# Reading a minibinder's interface with a sugar transporter subunit

A phenylalanine sits midway along a helix of our target, PTS sugar transporter subunit IIA from an unclassified Gemella. Around it lie aliphatic side chains, a histidine on a nearby strand and several charged residues. Facing this site is a 70-residue minibinder.

Target sequence: MIVDILKVNKTENIEGVYREVADYLHTNKILADKCVFFEELKHREELGSIKIYDDVYLPHILSENILKNIILRVDGYREKVLFILIGNADEEVRSKIFRIITKLLDRNFIEELFRYSKQEFEEKIKII

Starting binder: MKKLRKYKLSRKEAIKILKKKLKELKKEGNSSNDDVIELFEKLLDFFESDEEEIDLFYAMLDIVEELMER

Every structure and outcome here comes from computation, with no affinity measured. Each trial mutates the running best and is compared with it.

## The helical face and its edges

Problem: Does I63H, in the binder's third helix, damage binding?

Solution: It does; predicted binding suffers badly. I63 rests against the target's H60 and I101, while the variant cannot be placed reliably. A polar ring probably suits this partly greasy spot poorly.

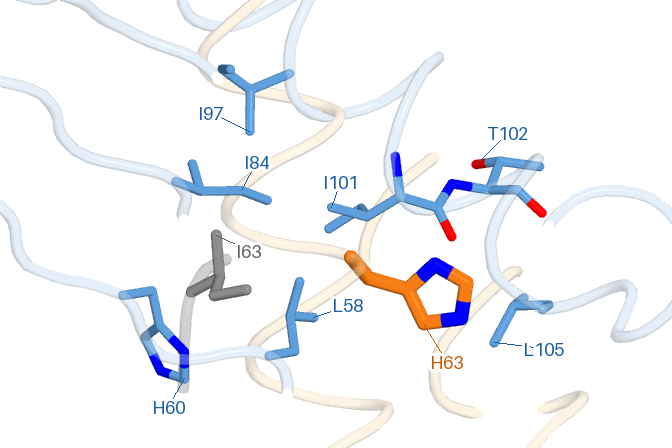
I63H overlaid on the earlier pose near target H60 and I101, with the old side chain gray, the new one orange and target residues blue. In every panel, a dashed line is a polar contact in that particular model; the text counts only contacts that most of the models share.

Problem: What does R5N/L67E do to the strength of the complex?

Solution: It weakens the modelled complex sharply, leaving no dependable pose. R5, in the opening loop, touches target L47, and L67, in the third helix, nestles among target L62, R94, I97 and F98. Burying a carboxylate there is plausibly costly, though R5N may contribute.

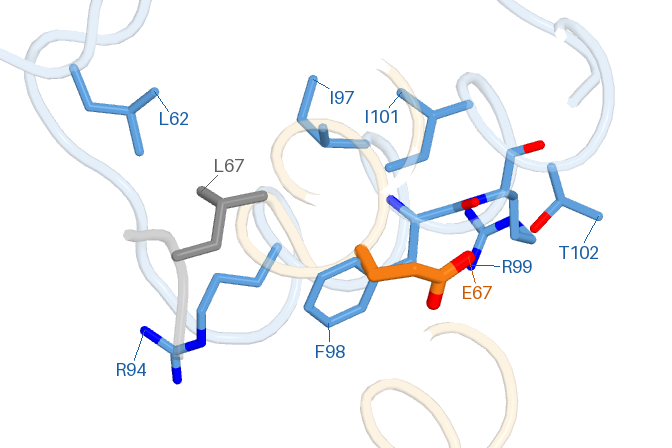
L67E overlaid on the earlier pose near target L62, R94, I97 and F98.

Problem: What is D35E/A59S likely to do to binding?

Solution: Likely diminish it. D35, in the second helix, hydrogen-bonds to target S95 and forms a salt bridge with R99, while A59 only skims the target. A longer acid might misalign those bonds, but the variant's pose is uncertain and either mutation could be responsible.

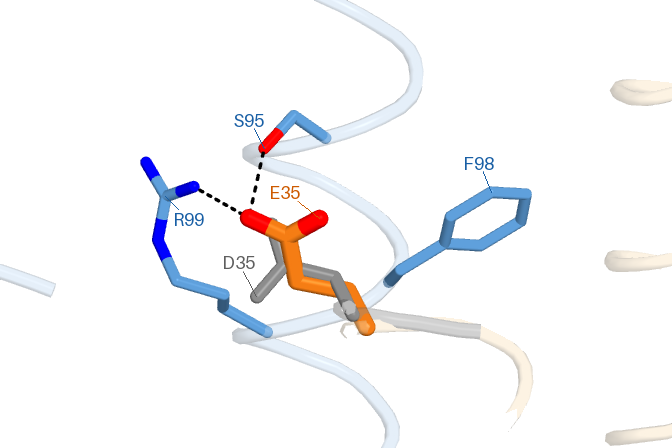
D35E beside target S95, F98 and R99.

Problem: How does L56Q/R70N affect the binder's recognition of the target?

Solution: Predicted recognition improves, and this becomes the running best. In the third helix, Q56 keeps leucine's contacts with target I52 and Y53 but trades L105 for K51, a loop neighborhood that may welcome an amide. Terminal N70 gives up arginine's hydrogen bond to the target's L62 backbone. Binder L39 also gains target F98, and M60 gains I52 and L104, so the benefit could be indirect.

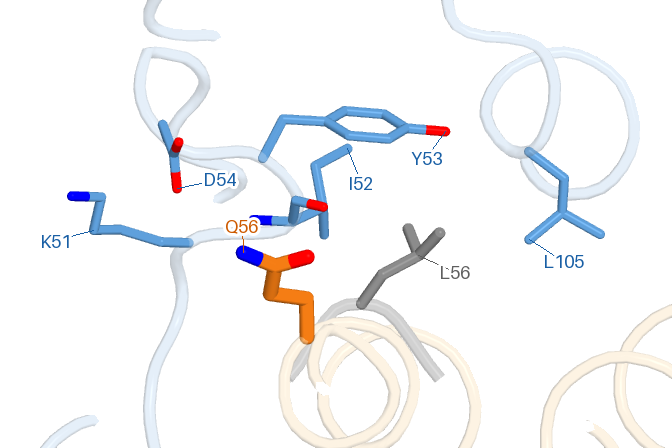
L56Q beside target K51, I52, Y53 and L105.

Problem: Does K6R/M68A improve binding, or is it a liability?

Solution: It is a serious predicted liability, and the pose becomes unreliable. K6 only brushes target L47, as M68 does R94 and F98. Such light contacts don't explain so large a loss.

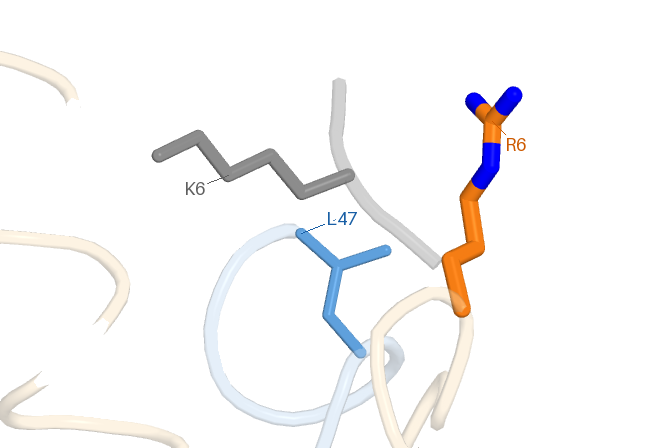
K6R overlaid on the earlier pose beside target L47.

Problem: Could you tell me whether E38I improves affinity?

Solution: No, predicted affinity is steady. E38, in the second helix, leans on target T102, which isoleucine merely grazes. The added hydrophobic surface apparently finds little to cover.

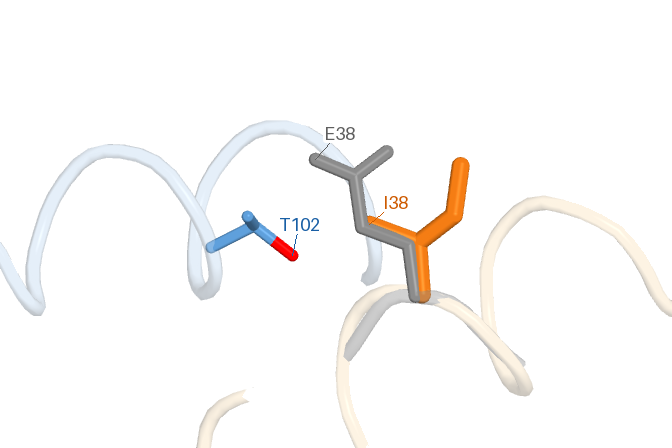
E38I beside target T102.

Problem: Does L4V damage binding?

Solution: It doesn't; predicted binding is stable. Neither side chain makes lasting contact with the target from this loop position.

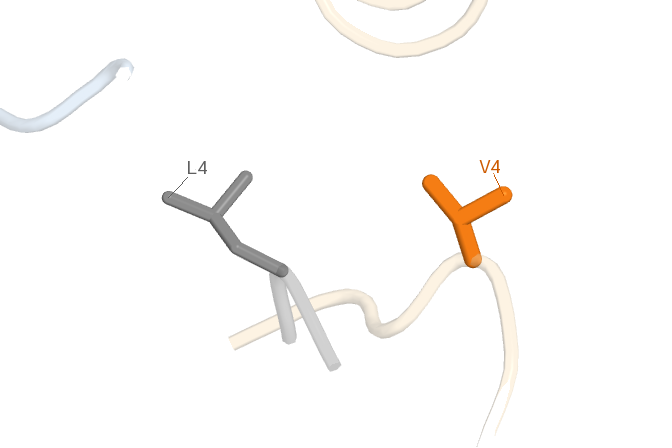
L4V with the old binder overlaid on the new pose and no target residue close enough to draw.

## The central patch and the strand beside it

Problem: What does M60L/D62K, in the third helix, do to the strength of the complex?

Solution: Nothing notable in the model. L60 keeps methionine's contacts with target I52, I101 and L105 but misses L104. K62 abandons aspartate's salt bridge to target R44 and hydrogen bond to H60, settling against L47. Those polar links may be worth little, unless the mutations offset each other.

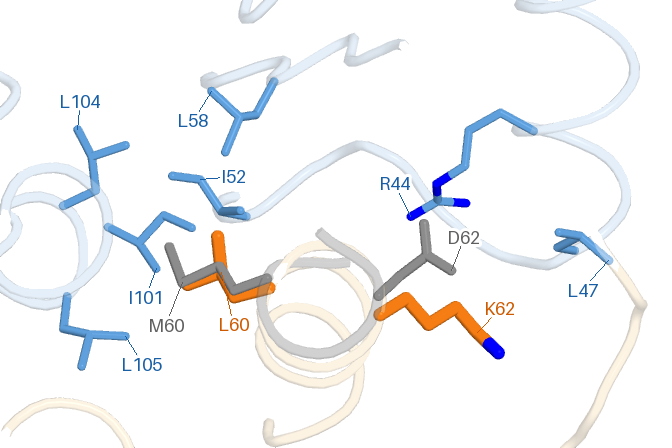
M60L/D62K near target R44, L47, I52, I101 and L105.

Problem: What is L39A likely to do to binding?

Solution: Likely diminish it greatly. From the second helix, L39 covers target F98, I101 and T102, whereas alanine scarcely reaches F98 and T102. A lone methyl group probably leaves a hole in the hydrophobic packing.

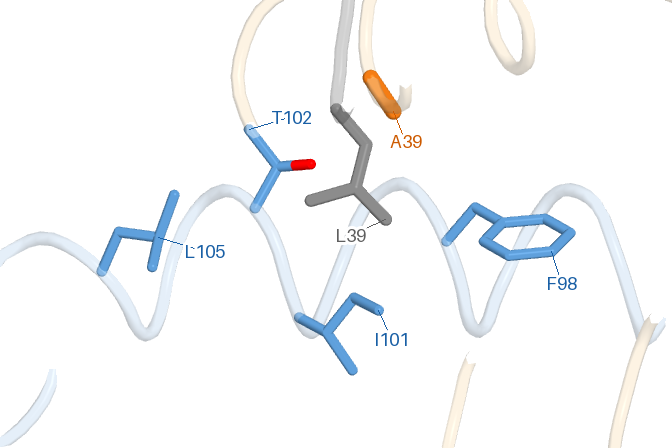
L39A facing target F98, I101, T102 and L105.

Problem: How does D62N affect recognition?

Solution: Predicted recognition looks essentially the same. Asparagine still lies against target R44, but the salt bridge and the hydrogen bond to H60 are gone. This single mutation suggests both are dispensable, perhaps because water satisfies these groups about as well.

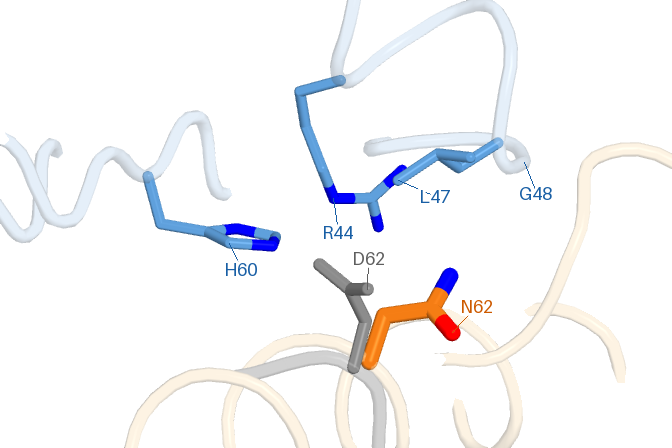
D62N near target R44 and H60.

Problem: Does M60F/E66W improve binding, or is it a liability?

Solution: It improves predicted binding, and both mutations join the running best. F60 keeps methionine's partners on the target, I52, I101, L104 and L105, and adds Y53. Further along the third helix, E66 touches only target L62, while W66 spreads across R44, H60, I61 and L62. Broad rings plausibly bury more surface, though their shares cannot be separated. The gain comes despite losing binder D62's salt bridge and S32's hydrogen bond to target E91.

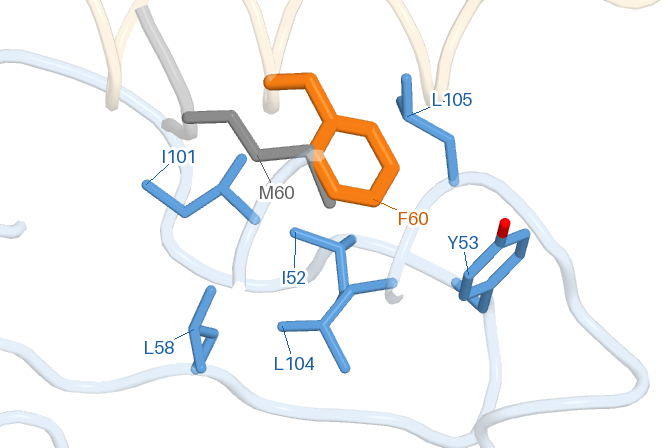
M60F among target I52, Y53, I101, L104 and L105.

Problem: Could you tell me whether L67A improves affinity?

Solution: No, predicted affinity drops. Alanine retains the contact with target F98 and a backbone hydrogen bond to R94, but falls short of I97. Binder W66 also loses target R44. Side-chain bulk seems to matter here.

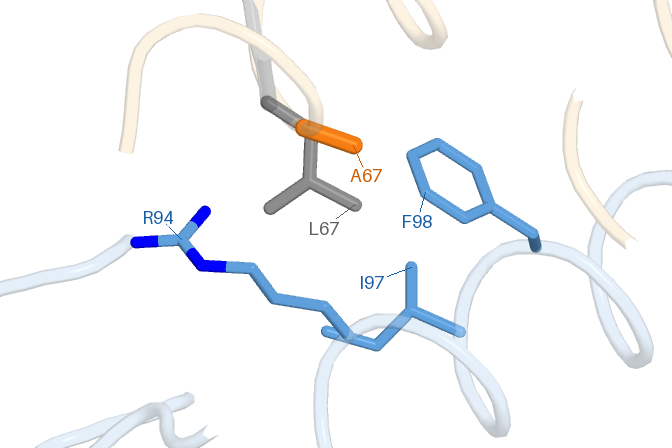
L67A beside target R94, I97 and F98.

Problem: Does D35E/V64P damage binding?

Solution: It does; predicted binding suffers heavily, and no convincing pose emerges. D35 pairs with target R99, and V64 sits against F98. Proline lacks the backbone NH a helix needs and could distort the third helix, but D35E appears in an earlier setback too and remains a suspect.

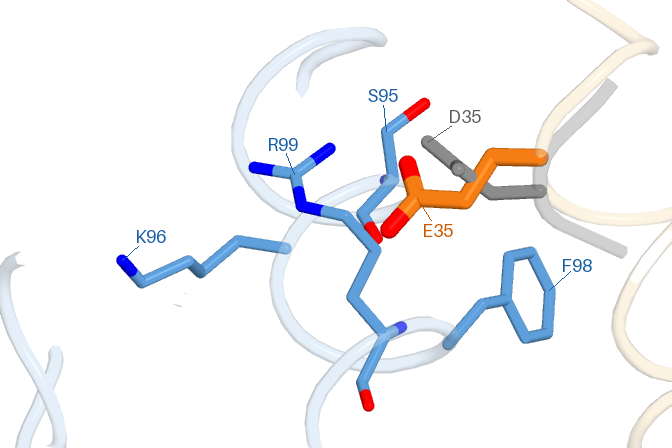
D35E overlaid on the earlier pose near target S95 and R99.

Problem: What does F60V/L67M do to the strength of the complex?

Solution: It weakens the modelled complex. V60 holds target I52 and L105 but lets go of Y53, I101 and L104, while M67 reproduces leucine's contacts. That points to the smaller side chain at 60, without proving it.

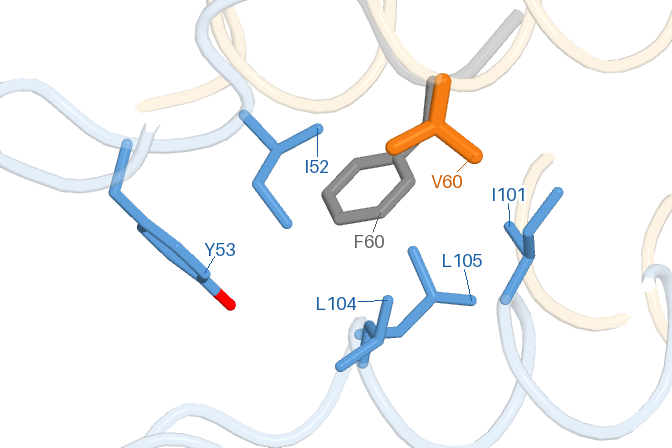
F60V facing target I52, Y53, I101, L104 and L105.

## The amino terminus and the two contacting helices

Problem: What is M1E likely to do to binding?

Solution: Likely diminish it. Neither version of this first residue engages the target consistently. Binder D35 loses target S95 and W66 loses R44, while I63 gains I101, but these distant shifts offer no clear cause.

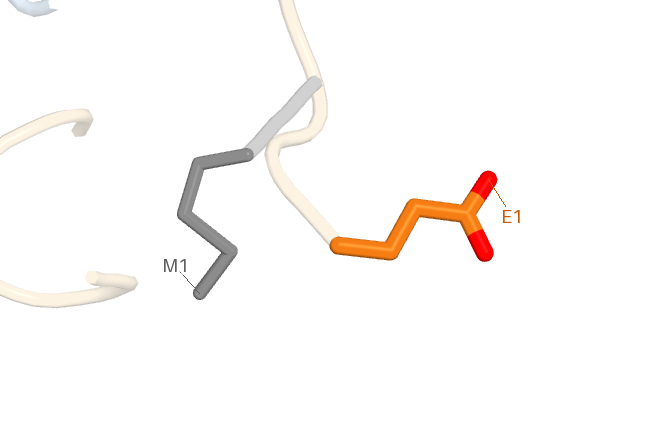
M1E with the old binder overlaid on the new pose and no target residue close enough to draw.

Problem: How does L67F affect recognition?

Solution: Predicted recognition improves, and the running best takes on F67. The ring preserves leucine's contacts with target I97 and F98 and the backbone hydrogen bond to R94, and also reaches H60, I84 and I101. It appears to fill a recess between the target's helix and strands that leucine only partly occupies.

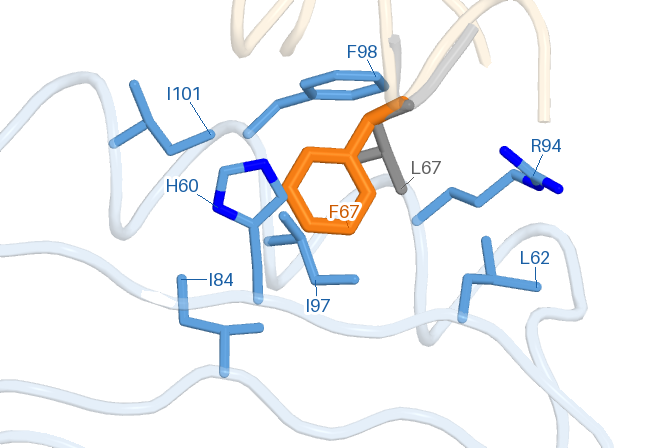
L67F among target H60, I84, R94, I97, F98 and I101.

Problem: Does L39K improve binding, or is it a liability?

Solution: It is a major predicted liability, with no trustworthy pose. L39 now lies against target F98, I101, T102 and L105. Lysine has the length, but its charge would probably be stranded on this largely nonpolar surface.

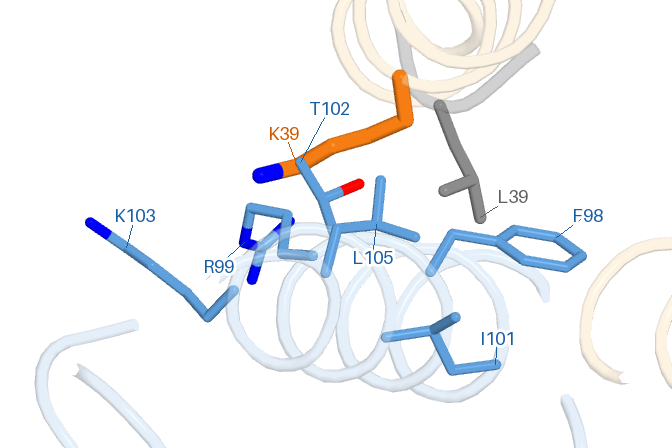
L39K overlaid on the earlier pose near target F98, I101, T102 and L105.

Problem: Could you tell me whether L39A/D55S improves affinity?

Solution: No, predicted affinity drops. Alanine loses target I101 and only skims F98, T102 and L105, while position 55, in the third helix, stays clear of the target either way. The earlier result for L39A alone makes it the likelier cause.

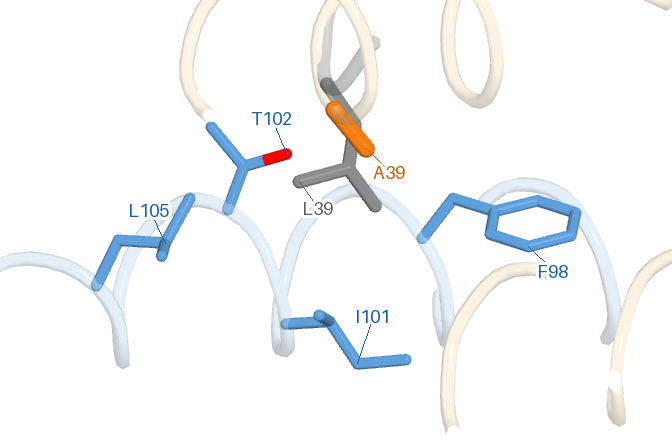
L39A opposite target F98, I101, T102 and L105.

Problem: Does K2E/A59Q damage binding?

Solution: It doesn't; predicted binding is stable, and the running best stands. The opening loop loses K2's faint contact with target H43 and L47. In the third helix, Q59 rests on target S49, where alanine only grazes the loop. Both positions seem peripheral.

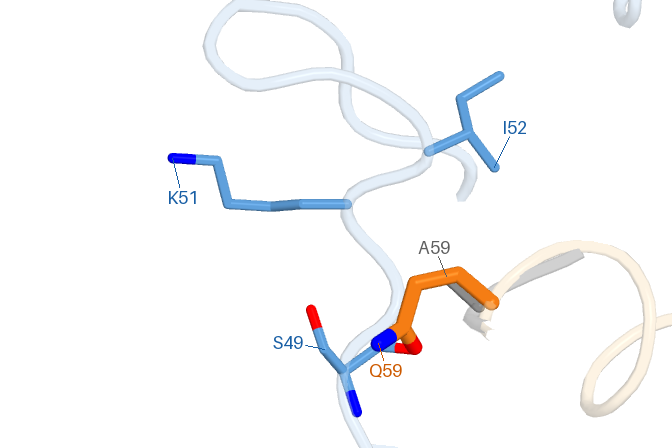
A59Q near target S49, K51 and I52.

## What this target wants

The best design carries L56Q/M60F/E66W/L67F/R70N. It is predicted to bind far better than the start, with a confidently modelled interface.

Final binder: MKKLRKYKLSRKEAIKILKKKLKELKKEGNSSNDDVIELFEKLLDFFESDEEEIDQFYAFLDIVEWFMEN

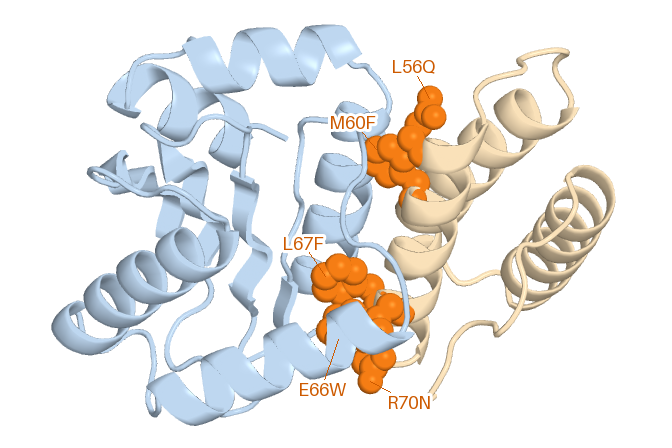
The final complex, with the target pale blue, the binder pale orange and side chains that differ from the start as orange spheres.

The predictions favor generous hydrophobic coverage of the target helix bearing I97, F98, I101 and L105. The clearest evidence is for leucine at binder position 39 and phenylalanine at 67, with isoleucine preferred over histidine at 63. F60, reaching target I52 and Y53, and W66, lying across the H60 strand, are favored as a pair. So are the polar Q56 and N70 at the margins.

The models also support keeping binder V64 against target F98 and D35 opposite R99, though neither is tested alone. The charge at binder position 62 looks optional, and positions 4 and 38 tolerate the swaps tried.

The predictions argue against shrinking binder positions 39 or 67, or putting a charge at 39. Less certainly, they discourage a small residue at 60, an acid at 67 and proline at 64. Lightly engaged positions also deserve care, since M1E and K6R/M68A lower predicted binding for reasons the contacts do not reveal.